# Recognition of an ABM domain-containing protein by a minibinder

The target is an ABM domain-containing protein from Bacteroidota.

Target sequence: MSFKVPPDKQIAVQKVIDTYFGDLYKNGPGGMRSQCYSDNNDDCSFVHLKSFKKEAVANQHFKSLTFREYIQQLSALCNCYPRFSRLQQEQTFESIY

Starting minibinder: GPIPRAFIELSARAPDGREVVFYAFVYDRPDGSLFIQFLAADEDLEPADFEAESRAEGEAAIRRHLASFPAYRDLTDFTFDWEPLPR

This is the structural model for those sequences.
Amino acid sequence: MSFKVPPDKQIAVQKVIDTYFGDLYKNGPGGMRSQCYSDNNDDCSFVHLKSFKKEAVANQHFKSLTFREYIQQLSALCNCYPRFSRLQQEQTFESIY
Amino acid sequence: GPIPRAFIELSARAPDGREVVFYAFVYDRPDGSLFIQFLAADEDLEPADFEAESRAEGEAAIRRHLASFPAYRDLTDFTFDWEPLPR
């Protein structure tokens, strides 16, 4: 999911993200990963990556109050509709040091 | 910015008898039409956005989107549940 906020909403959007992750730590389903990124050169642009071990875990999250409140709160701060995309991993590498 | 005003839970039946469920957010557009964000979590399906002038047109757009994917072409017994979302 990708979204952009006006510069004057940057602190408010960070609070929304913090609330969402706080809820995930307390009540998040097993088999979910969530990562939110901002661009160092454009701190108004965000990418939120989610992955689910099974379709059932994703469906449980999509219907949850936690997710619906997150989208409502984000959308209120955004300039445009948040954009959803499914991503396919093409390549991966990890170096553990 | 625009806030989702409704949430769709839809269910249908696959040819093997299995129930499948999907979700979407619905926004009211300034011109009175709907903006629908269809969610997808399956590798055989893509999320998509639709503009529709009515709930019936929105449901038809979702059905057409599902039918464009081999895994979901032959669904039957569609049920759409539109839940209003608070402000």

All structures and binding outcomes here are computed predictions, not measurements.

## The rim near target R86 and the first strand

The first design carries R29L/E43Q. Binder R29 grazes target Y81, and the backbone of E43 hydrogen-bonds to target R86. Next to the starting design, the variant is predicted to bind about equally well. L29 still grazes Y81 and Q43 loses the bond, a loss perhaps offset by new backbone bonds from binder G1. Only improvements are carried forward, so the start remains the running best.

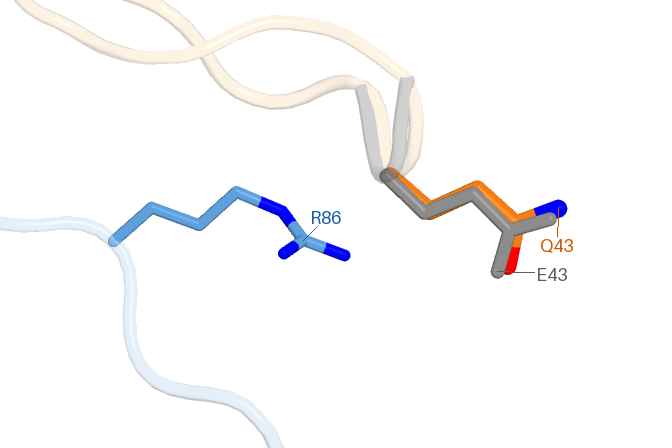
E43Q beside target R86, with the old side chain gray, the new one orange and target residues blue. Each close-up shows one of several predicted models, with close polar atoms joined by dashes; the description keeps to bonds found in a majority of the models.

In F7Y/D42S, strand residue F7 starts out against target K63 and R68, and loop residue D42 near the like-charged target E55. Modelled against the running best, this design comes out better and replaces it. The Y7 hydroxyl bonds to the backbone of target F62, while S42 rests against E55. The added bond, the relief of repulsion, or both may be responsible.

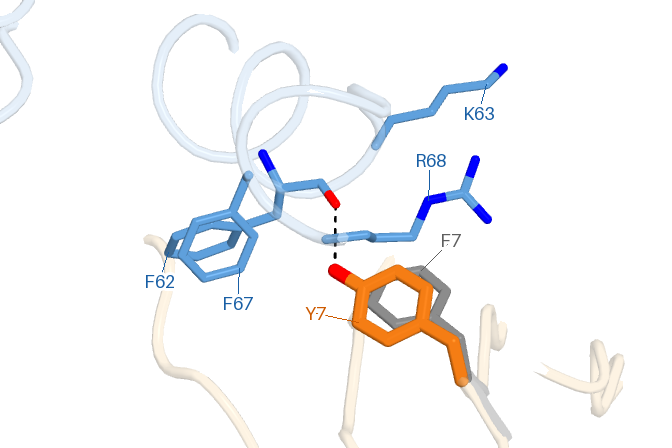
F7Y with target F62, K63, F67 and R68.

## The strands over target F62 and F84

Y23K/L39R/S42K alters Y23, which lies on target N59, F62 and K63; L39, on target F62, F67 and F84; and S42, beside target E55. Predicted affinity falls sharply. No reliable pose emerges, plausibly because two positive charges are pushed onto a largely aromatic surface.

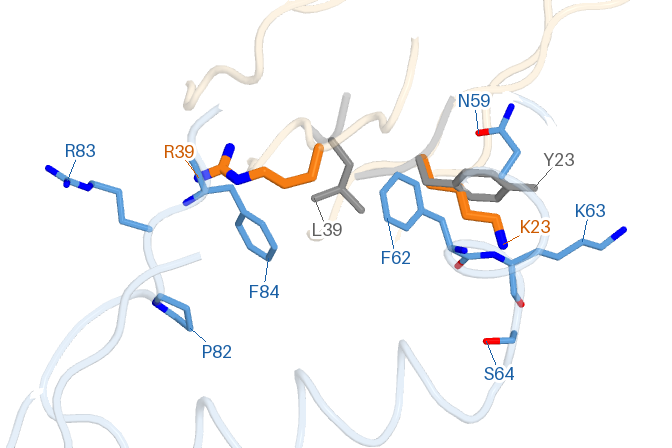
L39R and Y23K, laid onto the earlier pose, near target N59, F62, K63 and F84.

Q37E/L39F/E46D changes that same leucine, along with Q37, which bonds to the backbone of target P82 and touches F84, and E46, which pairs with target R86. The variant is predicted to bind far worse than the running best, and its placement is uncertain. One suspect is E37, since a carboxylate cannot donate a hydrogen bond to a backbone carbonyl.

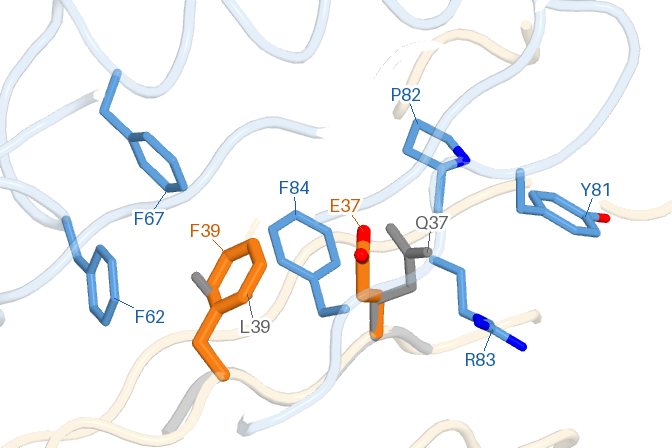
L39F and Q37E, laid onto the earlier pose, near target F62, F67, P82 and F84.

G1S/Y7F/E46Y replaces G1, bonded to target A76; Y7, bonded to target F62; and E46, paired with target R86. The modelled comparison goes against it. S1 still bonds to A76, but F7 has no hydroxyl to offer and Y46 touches R86 without a salt bridge. Either loss could contribute.

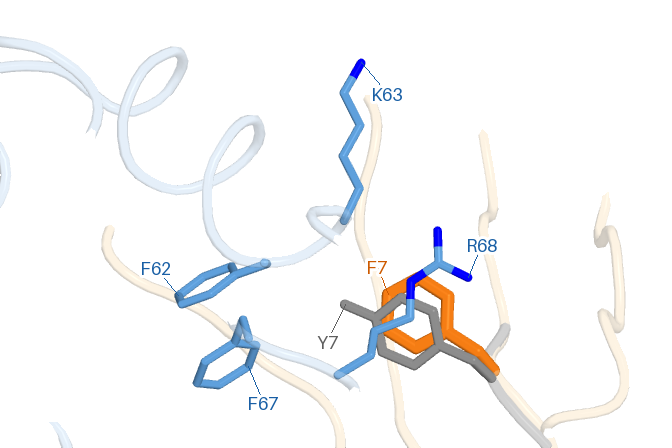
Y7F with target F62, K63, F67 and R68.

Q37N/E43K shortens the glutamine that reaches target P82 and reverses the charge of E43, here only brushing target R86. Predicted affinity is essentially unchanged. N37 keeps its contact with target F84 but misses P82, and binder Y27 loses its bond to target S75, so neither bond appears indispensable.

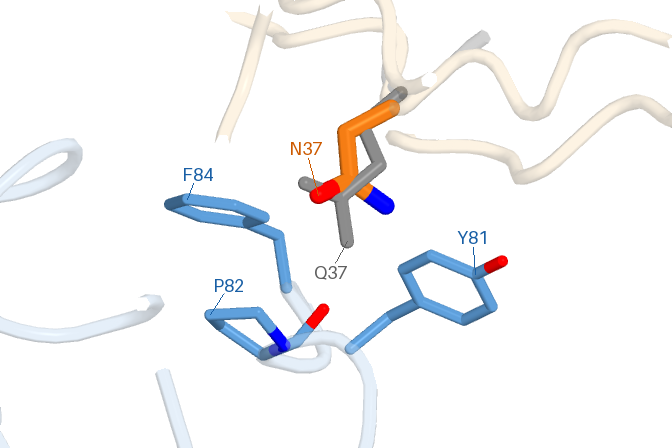
Q37N with target Y81, P82 and F84.

S11T/F35H/L39F involves S11, with no stable target contact; F35, on target Y81; and L39, among target F62, F67 and F84. The variant is predicted to bind better and becomes the running best. H35 stays on Y81, F39 meets all three phenylalanines, and binder Y23 gains a bond to target N59. A ring may fill this aromatic patch better than leucine, though no design isolates it. The earlier setback with L39F thus probably involved its companions.

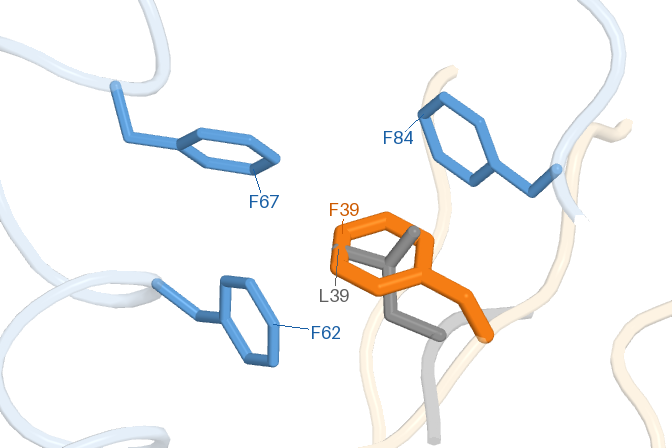
L39F among target F62, F67 and F84.

## The N-terminal segment and the loops

I3V/E19Q/S54D trims I3, which rests on target A76, and alters two residues without steady target contacts. In the model it comes out about level with the running best. V3 still reaches A76, suggesting that a smaller hydrophobic side chain suffices.

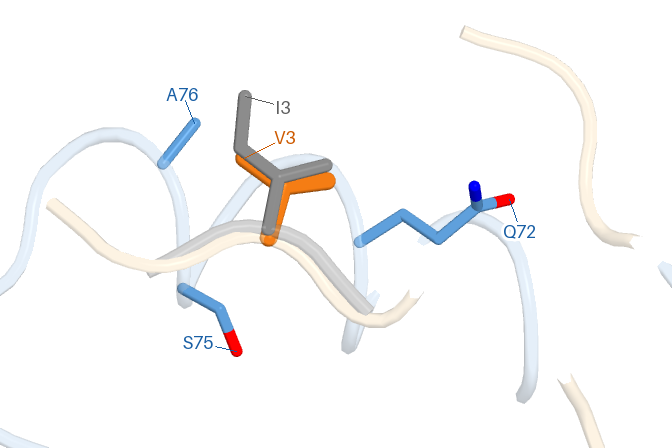
I3V with target Q72, S75 and A76.

P4T/Y7Q/H35M removes three rings: P4 on target Q72, Y7 at target F62 and R68, and H35 on target Y81. Predicted affinity drops steeply, and no dependable pose is found. Flexible replacements may give up too much preformed packing surface.

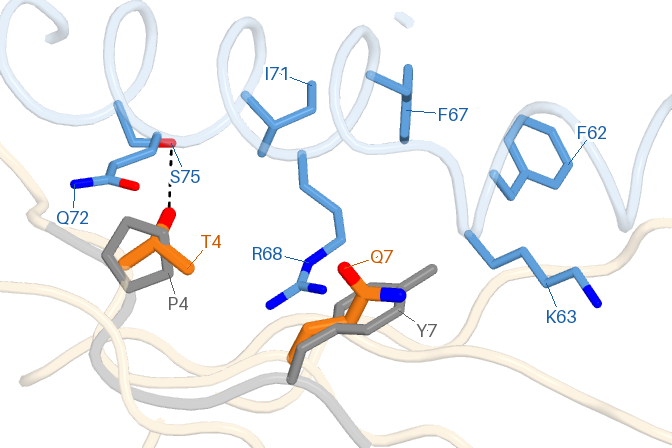
Y7Q and P4T near target F62, R68 and Q72.

R18E/E43P changes R18, which has no lasting target contact, and E43, whose backbone bonds to target R86. This variant is predicted to bind worse than the running best. P43 keeps the bond, so the contacts leave the decline unexplained.

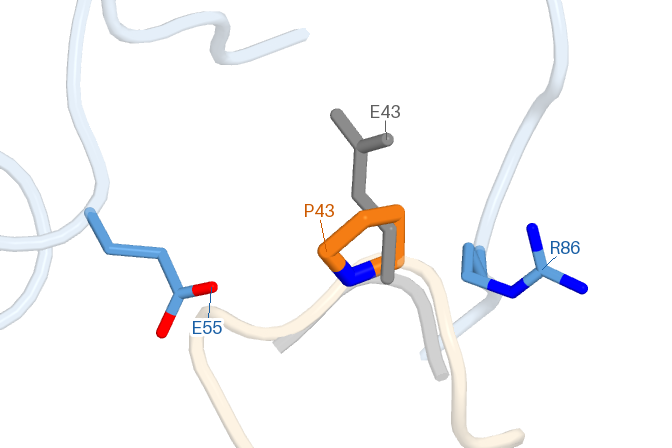
E43P with target E55 and R86.

Y7R/Y23F replaces the tyrosines that hydrogen-bond to target F62 and N59, respectively. Against the running best it is modelled as far worse, with no trustworthy pose. Both hydroxyls are gone, and R7 would probably be repelled by target K63 and R68.

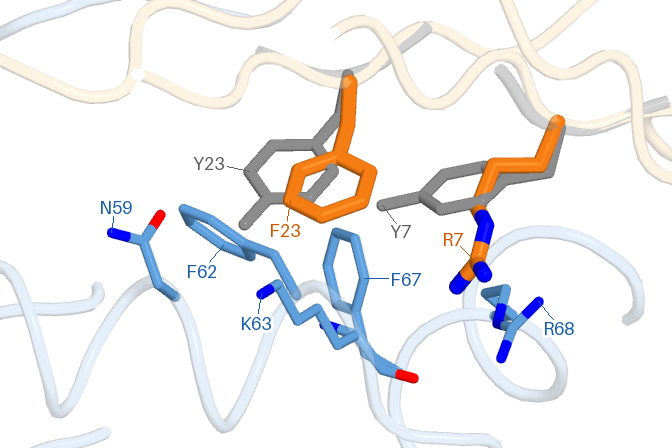
Y23F and Y7R, laid onto the earlier pose, near target N59, F62, K63 and R68.

Y7W/E43Y/P47N again changes the tyrosine bonded to target F62, together with E43 at target R86 and P47, which lies on target F84 and S85. Predicted affinity is greatly reduced. Y43 keeps the backbone bond to R86, but W7 packs without bonding to F62 and N47 only skims the surface. A larger ring seemingly cannot make up for those losses.

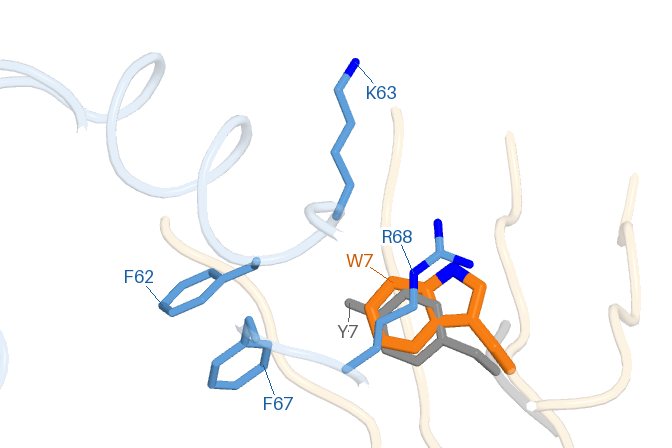
Y7W with target F62, K63, F67 and R68.

E43P/E53R pairs proline at the position bonded to target R86 with a charge reversal at E53, which has no steady target contact. The variant is predicted to bind about as well as the running best. P43 loses the bond and E46 its salt bridge, but the backbones of binder A40 and A41 engage R86 instead. This loop seems adaptable, and the earlier decline cannot be pinned on proline alone.

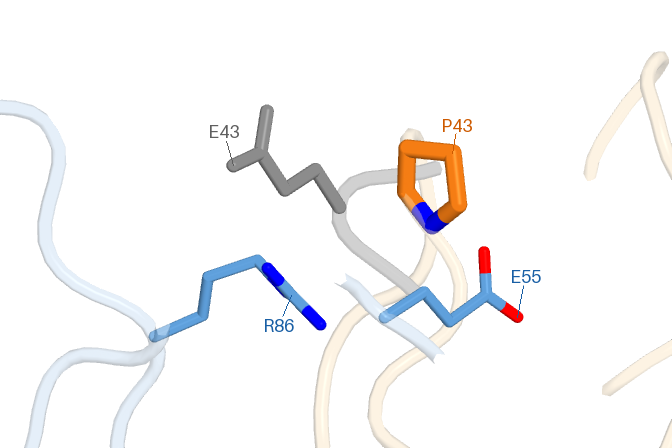
E43P beside target E55 and R86.

## The aromatic face and its edges

P2Q/Y7F/F39W alters P2, which bonds to target A76 and touches C80 and Y81; Y7, bonded to target F62; and F39, in the aromatic patch. It compares unfavorably with the running best in the model. Q2 bonds to Y81, but both F7 and W39 lack contact with F62, which may be the costlier change.

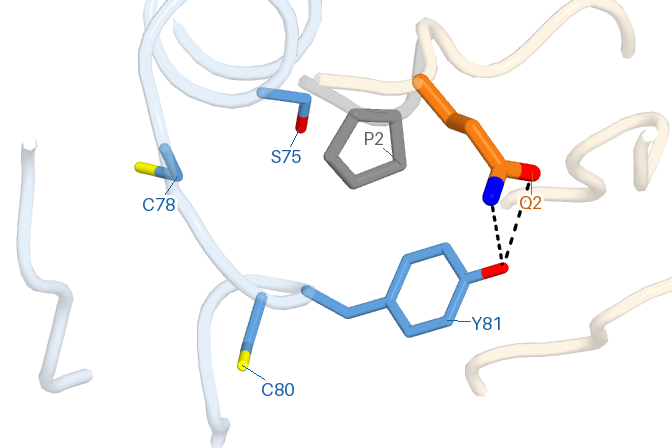
P2Q with target S75, C78, C80 and Y81.

I3R/F39Y/E83I replaces I3 on target A76, F39 among the target phenylalanines, and binder E83, which forms a salt bridge with target R68. Predicted affinity falls a long way. R3 and I83 make only glancing contacts, while Y39 keeps its aromatic neighbors. The lost bridge, looser packing or a hydroxyl in nonpolar surroundings could each contribute.

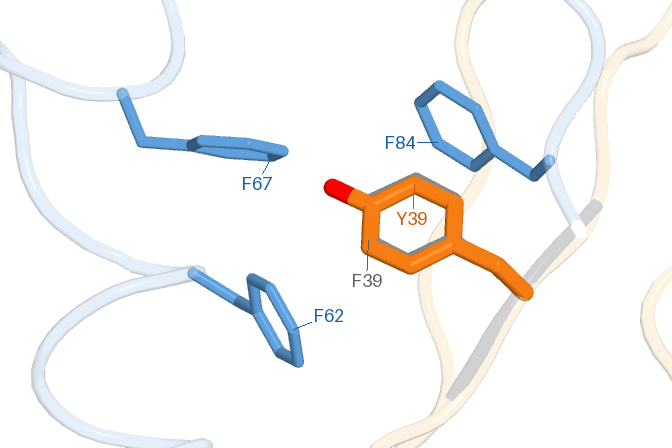
F39Y among target F62, F67 and F84.

Q37A/A40L/S42R changes Q37, at target P82 and F84; A40, grazing target F62; and S42, grazing target E55 and R86. The variant is predicted to bind far worse than the running best. A37 loses the P82 bond, L40 leans on R86, and R42 finds no steady partner. Binder A41 also leaves E55 and F62. Since N37 did without the P82 bond, a displaced loop may be the larger problem.

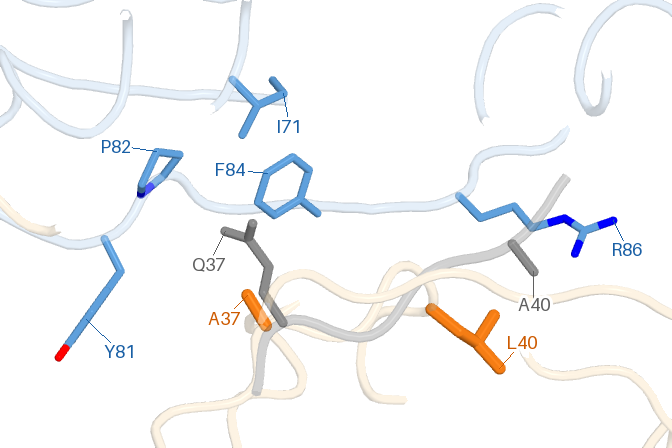
Q37A and A40L near target P82, F84 and R86.

Y23F/F25W modifies Y23, bonded to target N59, and F25, which sits against target F67, R68, I71 and F84. The computed comparison shows weaker binding than the running best. Both rings keep their neighbors, but the N59 bond disappears. That loss, or crowding by tryptophan, may account for the result.

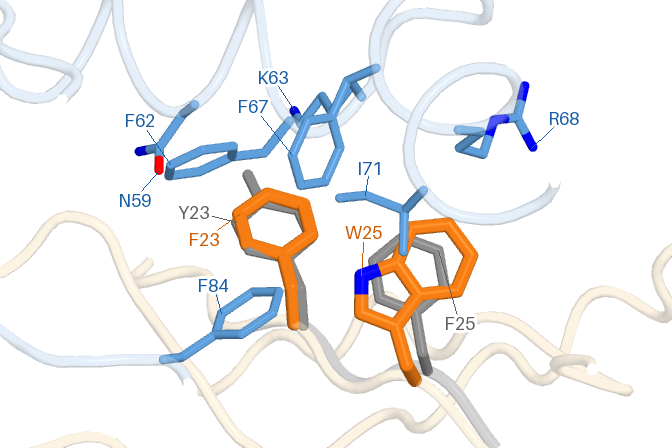
F25W and Y23F near target N59, F62, F67, I71 and F84.

P2A/A40S/R87Q changes P2, at target A76, C80 and Y81; A40, grazing target F62; and binder R87, grazing target Q72. Predicted affinity improves, and this design becomes the running best. The new residues themselves make little contact, but binder I3 and L85 now pack against Q72. The chain ends may settle more closely onto the target helix, though no single mutation can be credited.

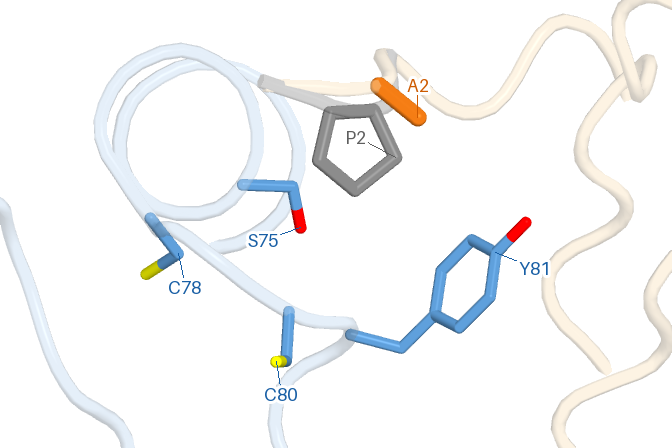
P2A with target S75, C78, C80 and Y81.

## What the target asks of a binder

The best design overall combines F7Y/D42S, S11T/F35H/L39F and P2A/A40S/R87Q. It has a confidently modelled interface and is predicted to bind far better than the start.

Final sequence: GAIPRAYIELTARAPDGREVVFYAFVYDRPDGSLHIQFFSASEDLEPADFEAESRAEGEAAIRRHLASFPAYRDLTDFTFDWEPLPQ

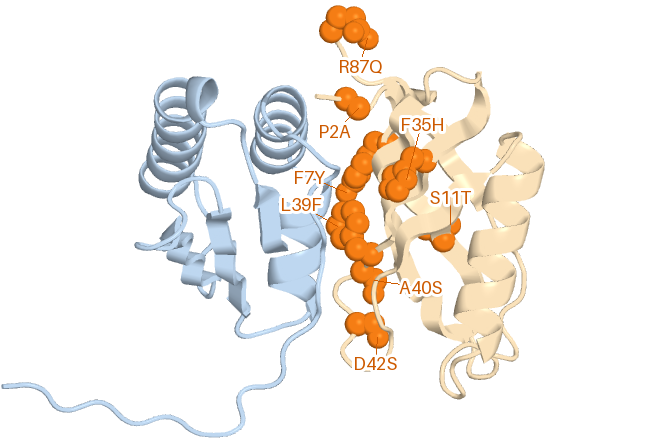
The final complex, with the target pale blue, the binder pale orange and side chains that differ from the start as orange spheres.

The predictions favor an aromatic binder face, with F25 and F39 together covering target F62, F67, I71 and F84. They favor tyrosines at binder positions 7 and 23, whose rings pack while their hydroxyls bond to the target's F62 backbone and N59. Binder Y27 and H35 cover target Y81, and a neutral amide suits position 37.

Around this core, the favored design sets acidic E9, E83 and E46 against target K63, R68 and R86, respectively, and a small neutral residue at 42. Nonpolar I3, P4 and L85 meet the target helix at Q72 and A76, and P47 rests on target F84. Binder position 43 tolerates several side chains.

The predictions disfavor designs that put charges on the aromatic face, remove the hydroxyl at 7 or 23, introduce tryptophan at 7, 25 or 39, or add bulk at 40 and 42. Because every design changes several residues, these preferences remain inferences from combinations.